# Designing a minibinder for bacterial glutaredoxin

The target is a bacterial glutaredoxin: MDVNERIKAVLAEHPIVLFMKGTPEFPMCGFSSRAAQALNESHAQFHAVNVLADPEIRAALPHYANWPTFPQLFIQGELIGGCDIVEDLKASGELARMAADVAGASHA

The starting binder is: SLPLEDQFENLVNALQGRIFEEYFRDRPGGPRRRRRVGRQLLRLYRRYEAELRTERDLRRAFRRFEREARRIAAA

Folding the sequences together gives this model.
Amino acid sequence: MDVNERIKAVLAEHPIVLFMKGTPEFPMCGFSSRAAQALNESHAQFHAVNVLADPEIRAALPHYANWPTFPQLFIQGELIGGCDIVEDLKASGELARMAADVAGASHA
Amino acid sequence: SLPLEDQFENLVNALQGRIFEEYFRDRPGGPRRRRRVGRQLLRLYRRYEAELRTERDLRRAFRRFEREARRIAAA
Repeated sequence: MDVNERIKAVLAEHPIVLFMKGTPEFPMCGFSSRAAQALNESHAQFHAVNVLADPEIRAALPHYANWPTFPQLFIQGELIGGCDIVEDLKASGELARMAADVAGASHA
Repeated sequence: SLPLEDQFENLVNALQGRIFEEYFRDRPGGPRRRRRVGRQLLRLYRRYEAELRTERDLRRAFRRFEREARRIAAA
């Protein structure tokens, strides 16, 4: 399967996806750790993709998203941002609201 | 000690809260401008990443990247 189709499939399957270095349990970069922590503290259910374990996705995602670095947070298939944006959204309470909105839509 | 490419990524991640993330989220122009600016910034990033040879190159590359990225984001 083409790597762009694999990215689209992950984004279609999961409402909230964090592409990160490592996993939420064992992050491999401080920026990835901070983004995962912000999601956990917002009580967001999210799917994590460890790009260190998937070199094709790691190479392709920057072009797919026009975002050069990791982590990258997607909600409903749209790039939200990297670590700093995710932390800003957490601090304002908006990250929790966005996650709750997505969870509510799933129950409908 | 991280590879030079990872050190560059970390510096750019710190910059993103000031250039990519703050400017993109607060600037008018909509998705078309964001996509255009994003492609330009990504191309710039890959150019400087490919030039890294030493830790001295890292600081020089980052300073030039920041200056050029600000021009691209302001356009």

All structures and outcomes here come from computational prediction rather than measurement, and real binding may differ.

## The surfaces around target Trp67 and Phe31

Problem 1. What follows from the mutation Arg34→Leu in the binder's second helix?

Solution. The variant is predicted to bind much more tightly and becomes the working design. Arg34 has no lasting contact with the target, whereas Leu34 rests against target Trp67. Binder Phe20 also trades that ring for target Ile85 and Asp88. A compact nonpolar side chain probably suits this aromatic surface better than a long, charged one.

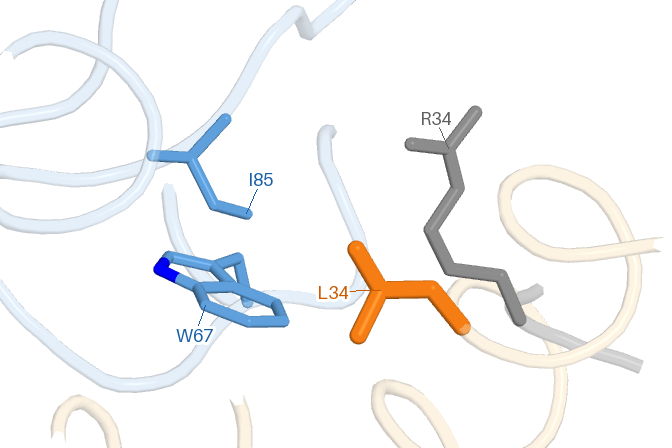
Arg34→Leu near target Trp67 and Ile85, with the old side chain overlaid in gray, the new one in orange and target residues in blue. Only one of the repeated predictions is pictured each time, with dashes for its possible hydrogen bonds; only those that persist from model to model count as bonds in the text.

Problem 2. Does Asn10→Asp, in the binder's first helix, make a difference?

Solution. It is predicted to be tolerated, without a gain, and is not kept. The two similarly shaped side chains both lie against target Phe31.

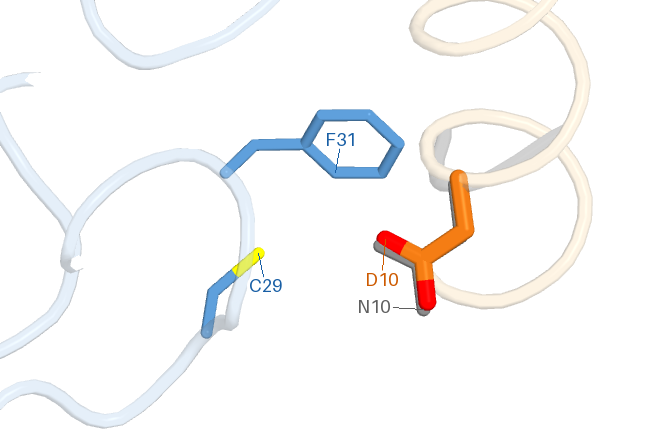
Asn10→Asp beside target Cys29 and Phe31.

Problem 3. What if the first helix takes Asn10→Asp + Leu11→Arg together?

Solution. The pair comes out ahead in the prediction, and both mutations are kept. Asp10 still meets target Phe31, while neither leucine nor arginine at position 11 steadily touches the target. Elsewhere, binder Arg25 reaches target Asp88, and binder Pro31 and Leu34 reach target Ile85. Since Asp10 alone is neutral, the benefit seems to need Arg11, perhaps indirectly.

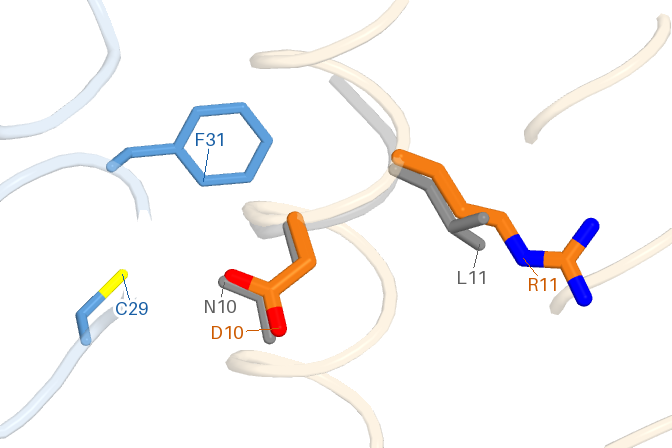
Asn10→Asp + Leu11→Arg, with target Cys29 and Phe31.

## The target helices bearing Asp88 and Pro62

Problem 4. How does the charge reversal Arg25→Asp fare in the binder's loop?

Solution. It is expected to hurt badly, so Arg25 stays. The arginine forms a salt bridge with target Asp88, but aspartate finds no stable partner. Swapping attraction for like charges is a likely cause.

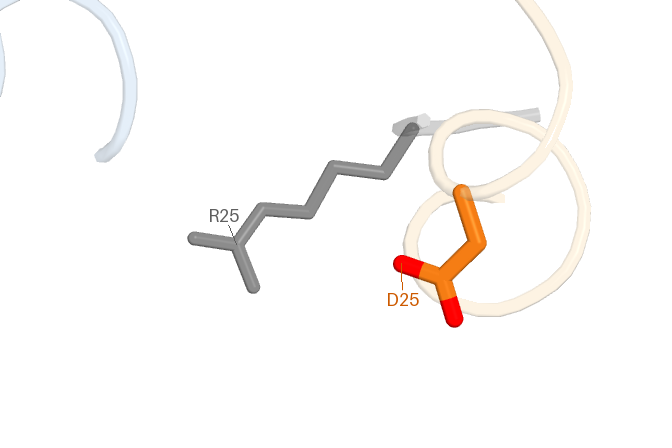
Arg25→Asp, with the old binder superimposed on the new pose.

Problem 5. What does Asp10→Lys + Leu42→Glu do, with a mutation in each helix?

Solution. This trial falls far behind in the prediction and is dropped. Lys10 still touches target Phe31. Leu42 sits against target Pro62 and Pro68, and Glu42 extends that contact to target His63 and Asn66. Placing a charge against nonpolar proline rings may be costly, though either mutation could be responsible.

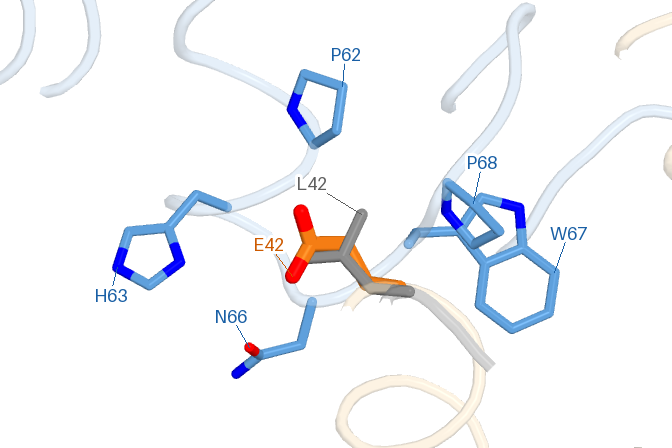
Leu42→Glu among target Pro62, His63, Asn66 and Pro68.

Problem 6. Phe20→Tyr adds a hydroxyl to a ring on the first helix. What is the effect?

Solution. The prediction comes out about level, and Phe20 remains. Both rings lean on target Ile85 and Asp88. Tyrosine adds a hydrogen bond to that aspartate, but binder Asn13 loses its bond to target Thr69, so the changes may cancel.

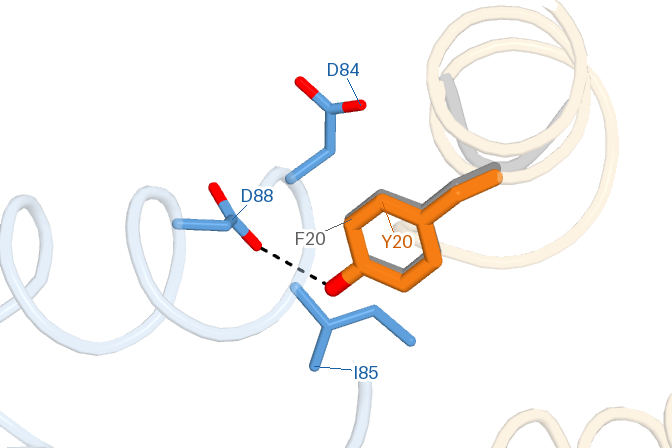
Phe20→Tyr near target Asp84, Ile85 and Asp88.

## Target Thr69 and its neighbors

Problem 7. How does the first helix respond to Gln16→Met?

Solution. Much weaker binding is predicted, and Gln16 is retained. Glutamine lies against target Trp67 while hydrogen bonding to target Thr69. Methionine keeps the ring contact and adds target Pro68, but loses the hydrogen bond. This suggests that the site needs a polar tip as well as packing.

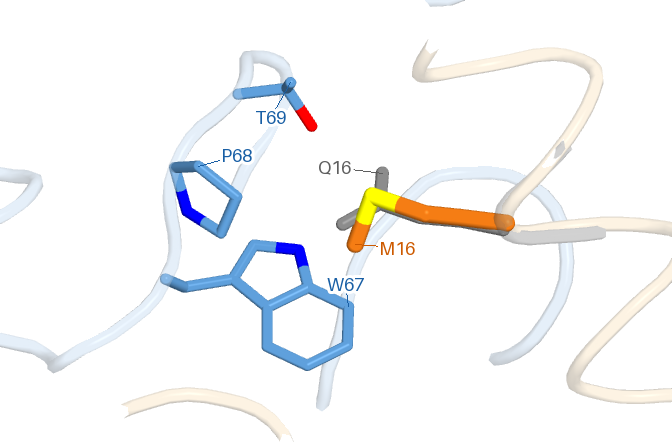
Gln16→Met beside target Trp67, Pro68 and Thr69.

Problem 8. What comes of Val12→Trp + Pro31→Glu, in the first and second helices respectively?

Solution. The combination is predicted to be severely damaging and is discarded. In the working design, Val12 touches target Thr69 and Pro31 touches target Ile85. The variant cannot be placed reliably on the target, so crowding by tryptophan and a misplaced charge are only possible explanations.

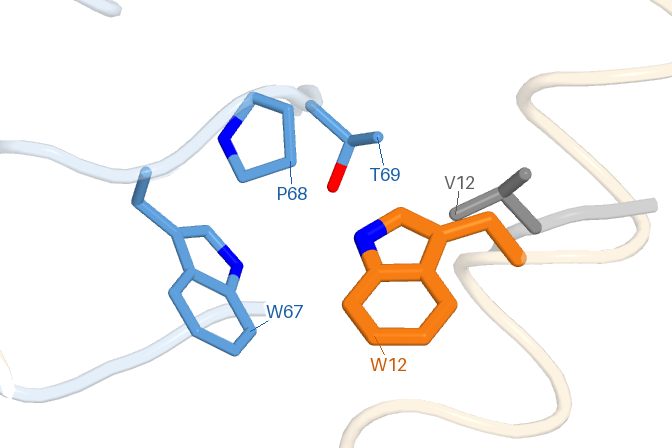
Val12→Trp, with target Trp67, Pro68 and Thr69.

Problem 9. Gln16→Glu + Leu34→Arg puts a charge on each helix. Where does it land?

Solution. It comes out behind in the prediction, and neither mutation is kept. Glu16 preserves the contact with target Trp67 and the hydrogen bond to target Thr69. Arg34 only grazes target Trp67 and Ile85, where leucine sits snugly. That agrees with the first trial, although the glutamate's share cannot be separated.

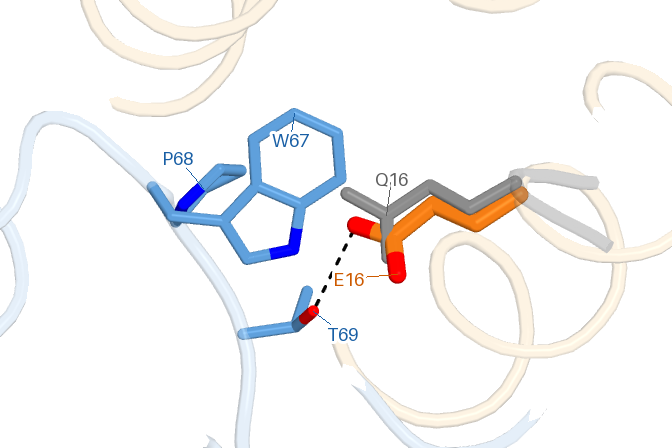
Gln16→Glu next to target Trp67, Pro68 and Thr69.

Problem 10. What happens when Glu9→Asp + Arg39→Ser shortens a side chain on each helix?

Solution. The variant is predicted to bind far more weakly and is set aside. Asp9 keeps the salt bridge to target Lys21 and the contact with target Thr69, but loses the hydrogen bond to the backbone of target Phe70. Ser39, like arginine, touches target Asn66. Lost reach at position 9 is a plausible cause, though it is not tested alone.

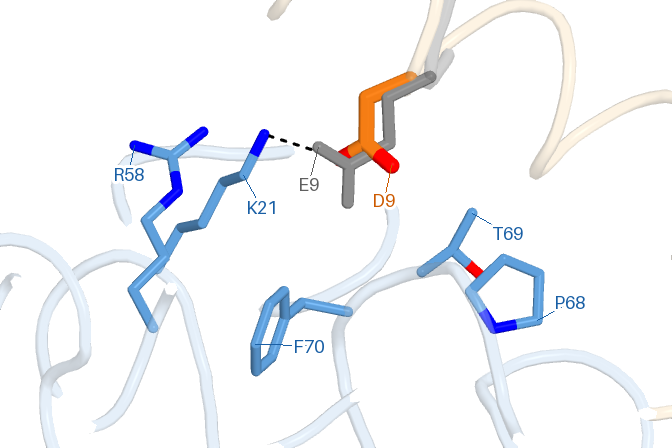
Glu9→Asp among target Lys21, Arg58, Thr69 and Phe70.

## Where the second helix meets target Trp67

Problem 11. Does adding a methyl group to the second helix, through Gly38→Ala, matter?

Solution. It is predicted to be advantageous and joins the working design. Glycine merely brushes target Asn66 and Trp67, whereas alanine settles against the tryptophan, as binder Arg35 now does too. The methyl probably fills a small gap, and alanine's preference for helices may also contribute.

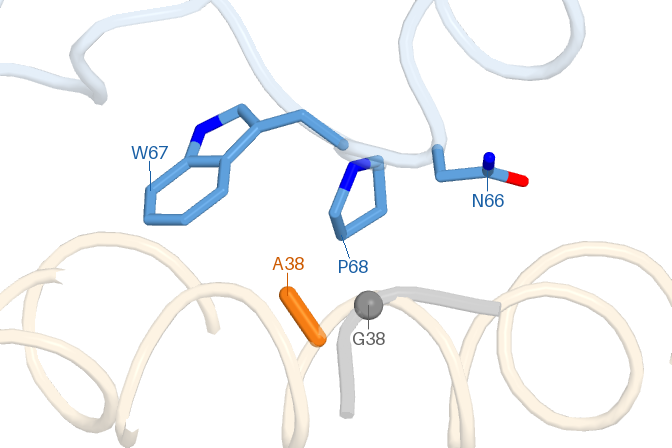
Gly38→Ala beside target Asn66, Trp67 and Pro68.

Problem 12. One turn earlier on that helix, what does Leu34→Trp + Arg35→Ile bring?

Solution. The pair is expected to hurt greatly and is not adopted. Trp34 retains leucine's contacts with target Trp67 and Ile85 and adds a hydrogen bond to target Asp84, while the backbone of binder Gly17 loses its bond to that aspartate. Ile35 also touches target Trp67 and Ile85, but gives up arginine's contact with target Leu79 and its hydrogen bond to the backbone of target Ile80. Either the added bulk or the missing arginine could explain the result.

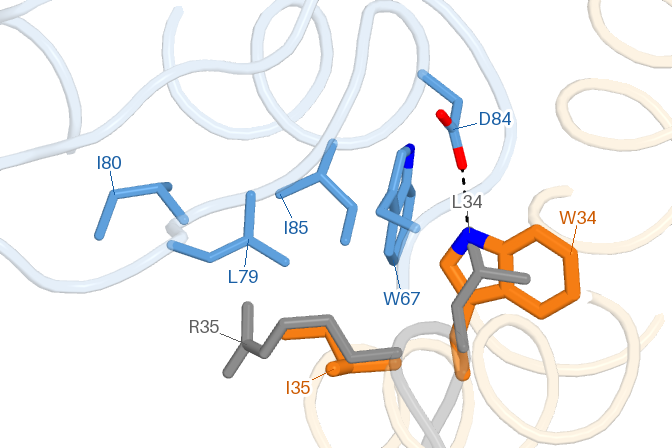
Leu34→Trp + Arg35→Ile among target Trp67, Leu79, Ile80, Asp84 and Ile85.

## Charged and polar contacts across both helices

Problem 13. What is the effect of Glu9→Leu on the first helix?

Solution. The prediction puts it far behind, so Glu9 stays. Leucine still touches target Thr69, but cannot reproduce glutamate's salt bridges to target Lys21 and Arg58 or its hydrogen bond to the backbone of target Phe70. Packing alone appears insufficient at this basic patch.

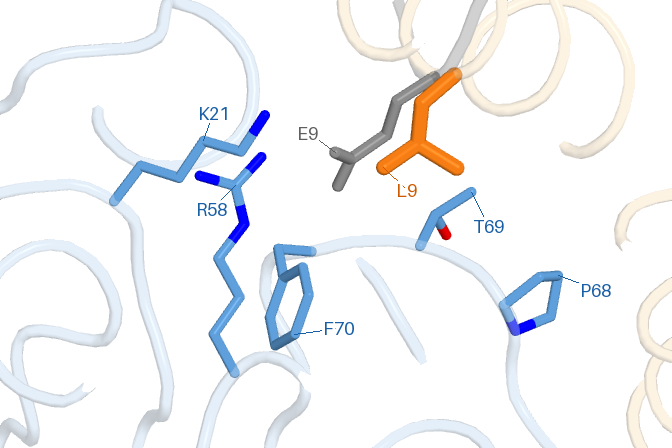
Glu9→Leu near target Lys21, Arg58, Thr69 and Phe70.

Problem 14. How does Arg35→Ile + Ala38→His fare on the second helix?

Solution. Binding is predicted to be much weaker, leaving the working design unchanged. Ile35 again lacks the contact with target Leu79 and the bond to target Ile80. His38 touches target Trp67 as alanine does, but may be too large for the space. The trial cannot distinguish these effects.

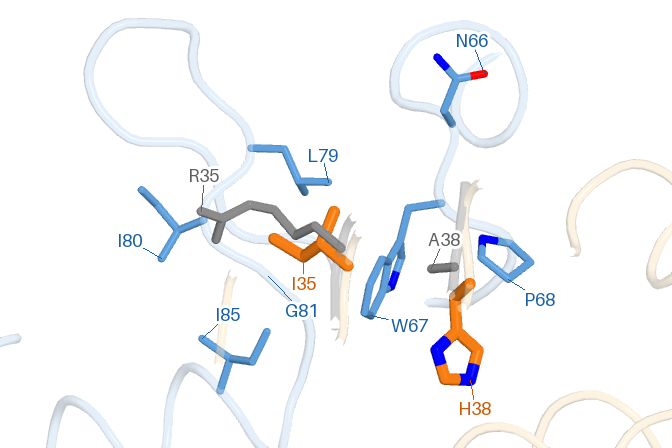
Arg35→Ile + Ala38→His, with target Trp67, Leu79, Ile80 and Ile85.

Problem 15. What if Asp10→Asn restores the starting residue on the first helix?

Solution. The reversal is expected to hurt, and Asp10 stays. Both residues touch target Phe31, so the local contacts offer no explanation, although binder Arg35 loses touch with target Leu79. A choice that is neutral in the second trial now matters, perhaps because Arg11 or Ala38 changes its context.

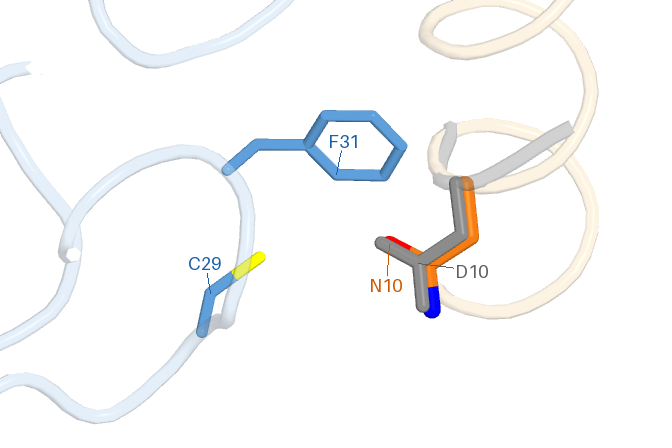
Asp10→Asn beside target Cys29 and Phe31.

Problem 16. What does Ala38→Arg do on the second helix?

Solution. It is predicted to be highly damaging and is rejected. Arginine keeps alanine's contact with target Trp67 and adds hydrogen bonds to the target backbone at Ala65 and Asn66. However, binder Leu34 comes away from target Trp67 and Ile85, and binder Pro31 also leaves that isoleucine. The long side chain seems to gain its bonds at the expense of more valuable packing.

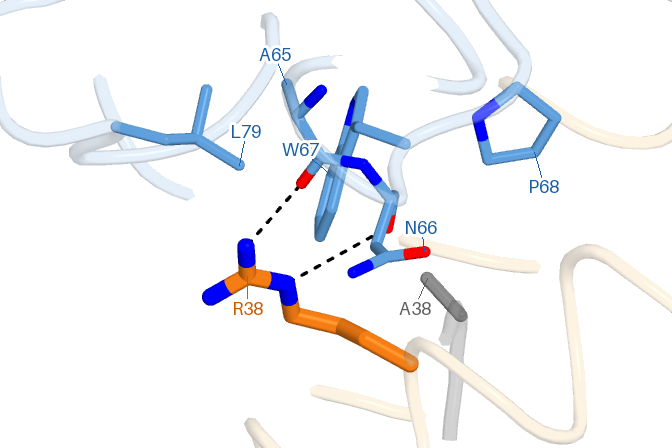
Ala38→Arg near target Ala65, Asn66 and Trp67.

Problem 17. Asp6→Glu lengthens an acidic side chain on the first helix. What follows?

Solution. The variant trails by a wide margin in the prediction, so Asp6 is retained. Both acids form salt bridges with target Lys21 and Arg58. Farther away, binder Gln16 and Arg35 lose contact with target Trp67, and binder Pro31 with target Ile85. Accommodating the extra length may shift the whole binder.

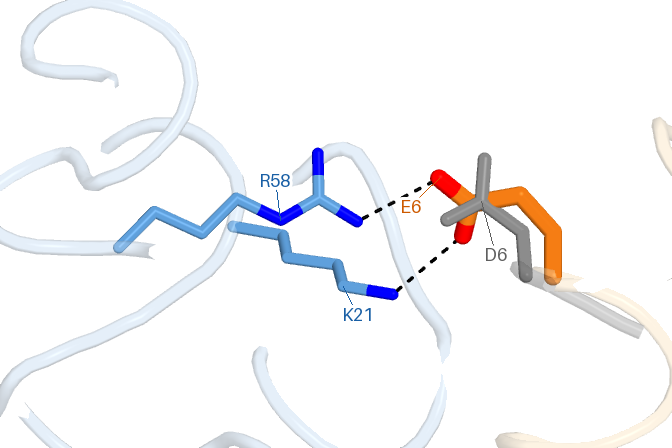
Asp6→Glu with target Lys21 and Arg58.

Problem 18. What results when Gln16→Tyr + Tyr45→Ser adds a ring to the first helix and removes one from the second?

Solution. Far weaker binding is predicted, and both mutations are dropped. In the working design, Gln16 engages target Trp67 and Thr69, and Tyr45 covers target Pro68 and Thr69. The variant's position is too uncertain to read new contacts or assign a cause.

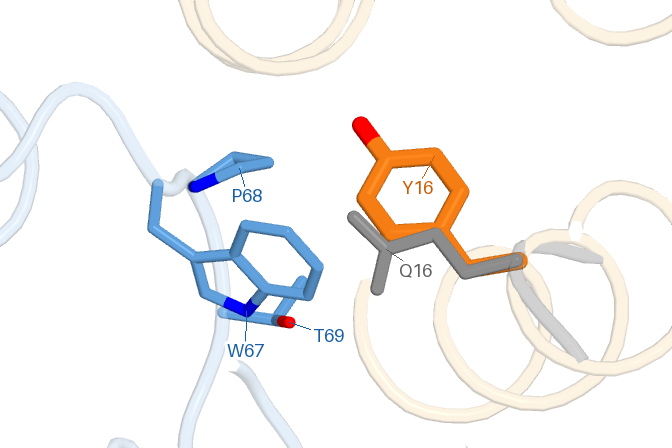
Gln16→Tyr overlaid on the earlier design's pose, with target Trp67, Pro68 and Thr69.

Problem 19. How does Asn13→Gln + Arg35→Val, spanning both helices, compare with the working design?

Solution. It comes out far behind in the prediction and is not kept. Gln13 still touches target Phe31 and bonds to target Thr69, but exchanges asparagine's bond to the backbone of target Phe70 for one to target Asp84. Val35 stays on target Trp67 while losing target Leu79 and Ile80. Each mutation removes a hydrogen bond to the target backbone, and either loss may matter.

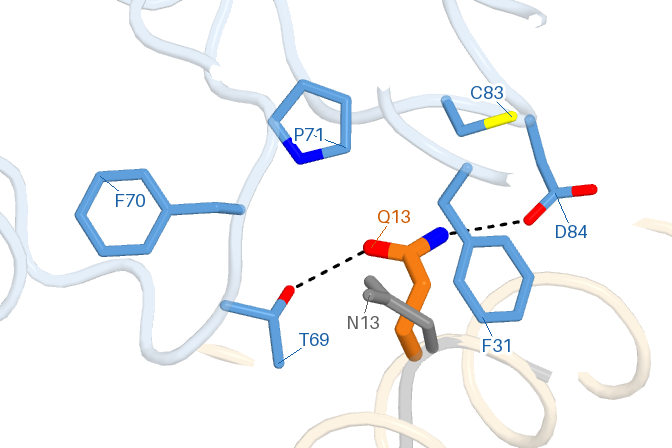
Asn13→Gln among target Phe31, Thr69, Phe70 and Asp84.

## The interface as a whole

The best design carries Asn10→Asp + Leu11→Arg + Arg34→Leu + Gly38→Ala and is predicted to bind much more tightly than the starting binder.

Its sequence is: SLPLEDQFEDRVNALQGRIFEEYFRDRPGGPRRLRRVARQLLRLYRRYEAELRTERDLRRAFRRFEREARRIAAA

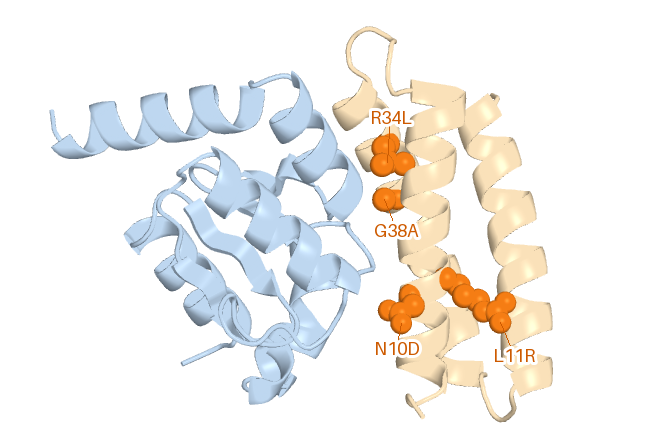
The final complex, with the target in pale blue, the binder in pale orange and side chains that differ from the start as orange spheres.

On the binder's first helix, the predictions favor polar side chains of the proper length. Asp6 and Glu9 pair with target Lys21 and Arg58, while binder Glu9, Asn13 and Gln16 supply hydrogen bonds to the target loop at Thr69 and Phe70. Binder Asp10, against target Phe31, is favored with Arg11 beside it, and position 20 accepts phenylalanine or tyrosine. In the binder's loop, arginine is preferred to aspartate at position 25.

On the second helix, the predictions favor modest nonpolar side chains against target Trp67: leucine at 34 and alanine at 38. The best design also retains Arg35 along the target strand at Leu79 and Ile80, and binder Leu42 and Tyr45 over target Pro68, although these binder positions are tested only in paired mutations.

The predictions argue against lengthening binder Asp6, making positions 9 or 16 nonpolar, and placing arginine at 34 or 38. They also suggest that a new hydrogen bond is a poor trade when it disturbs the packing around target Trp67 and Ile85.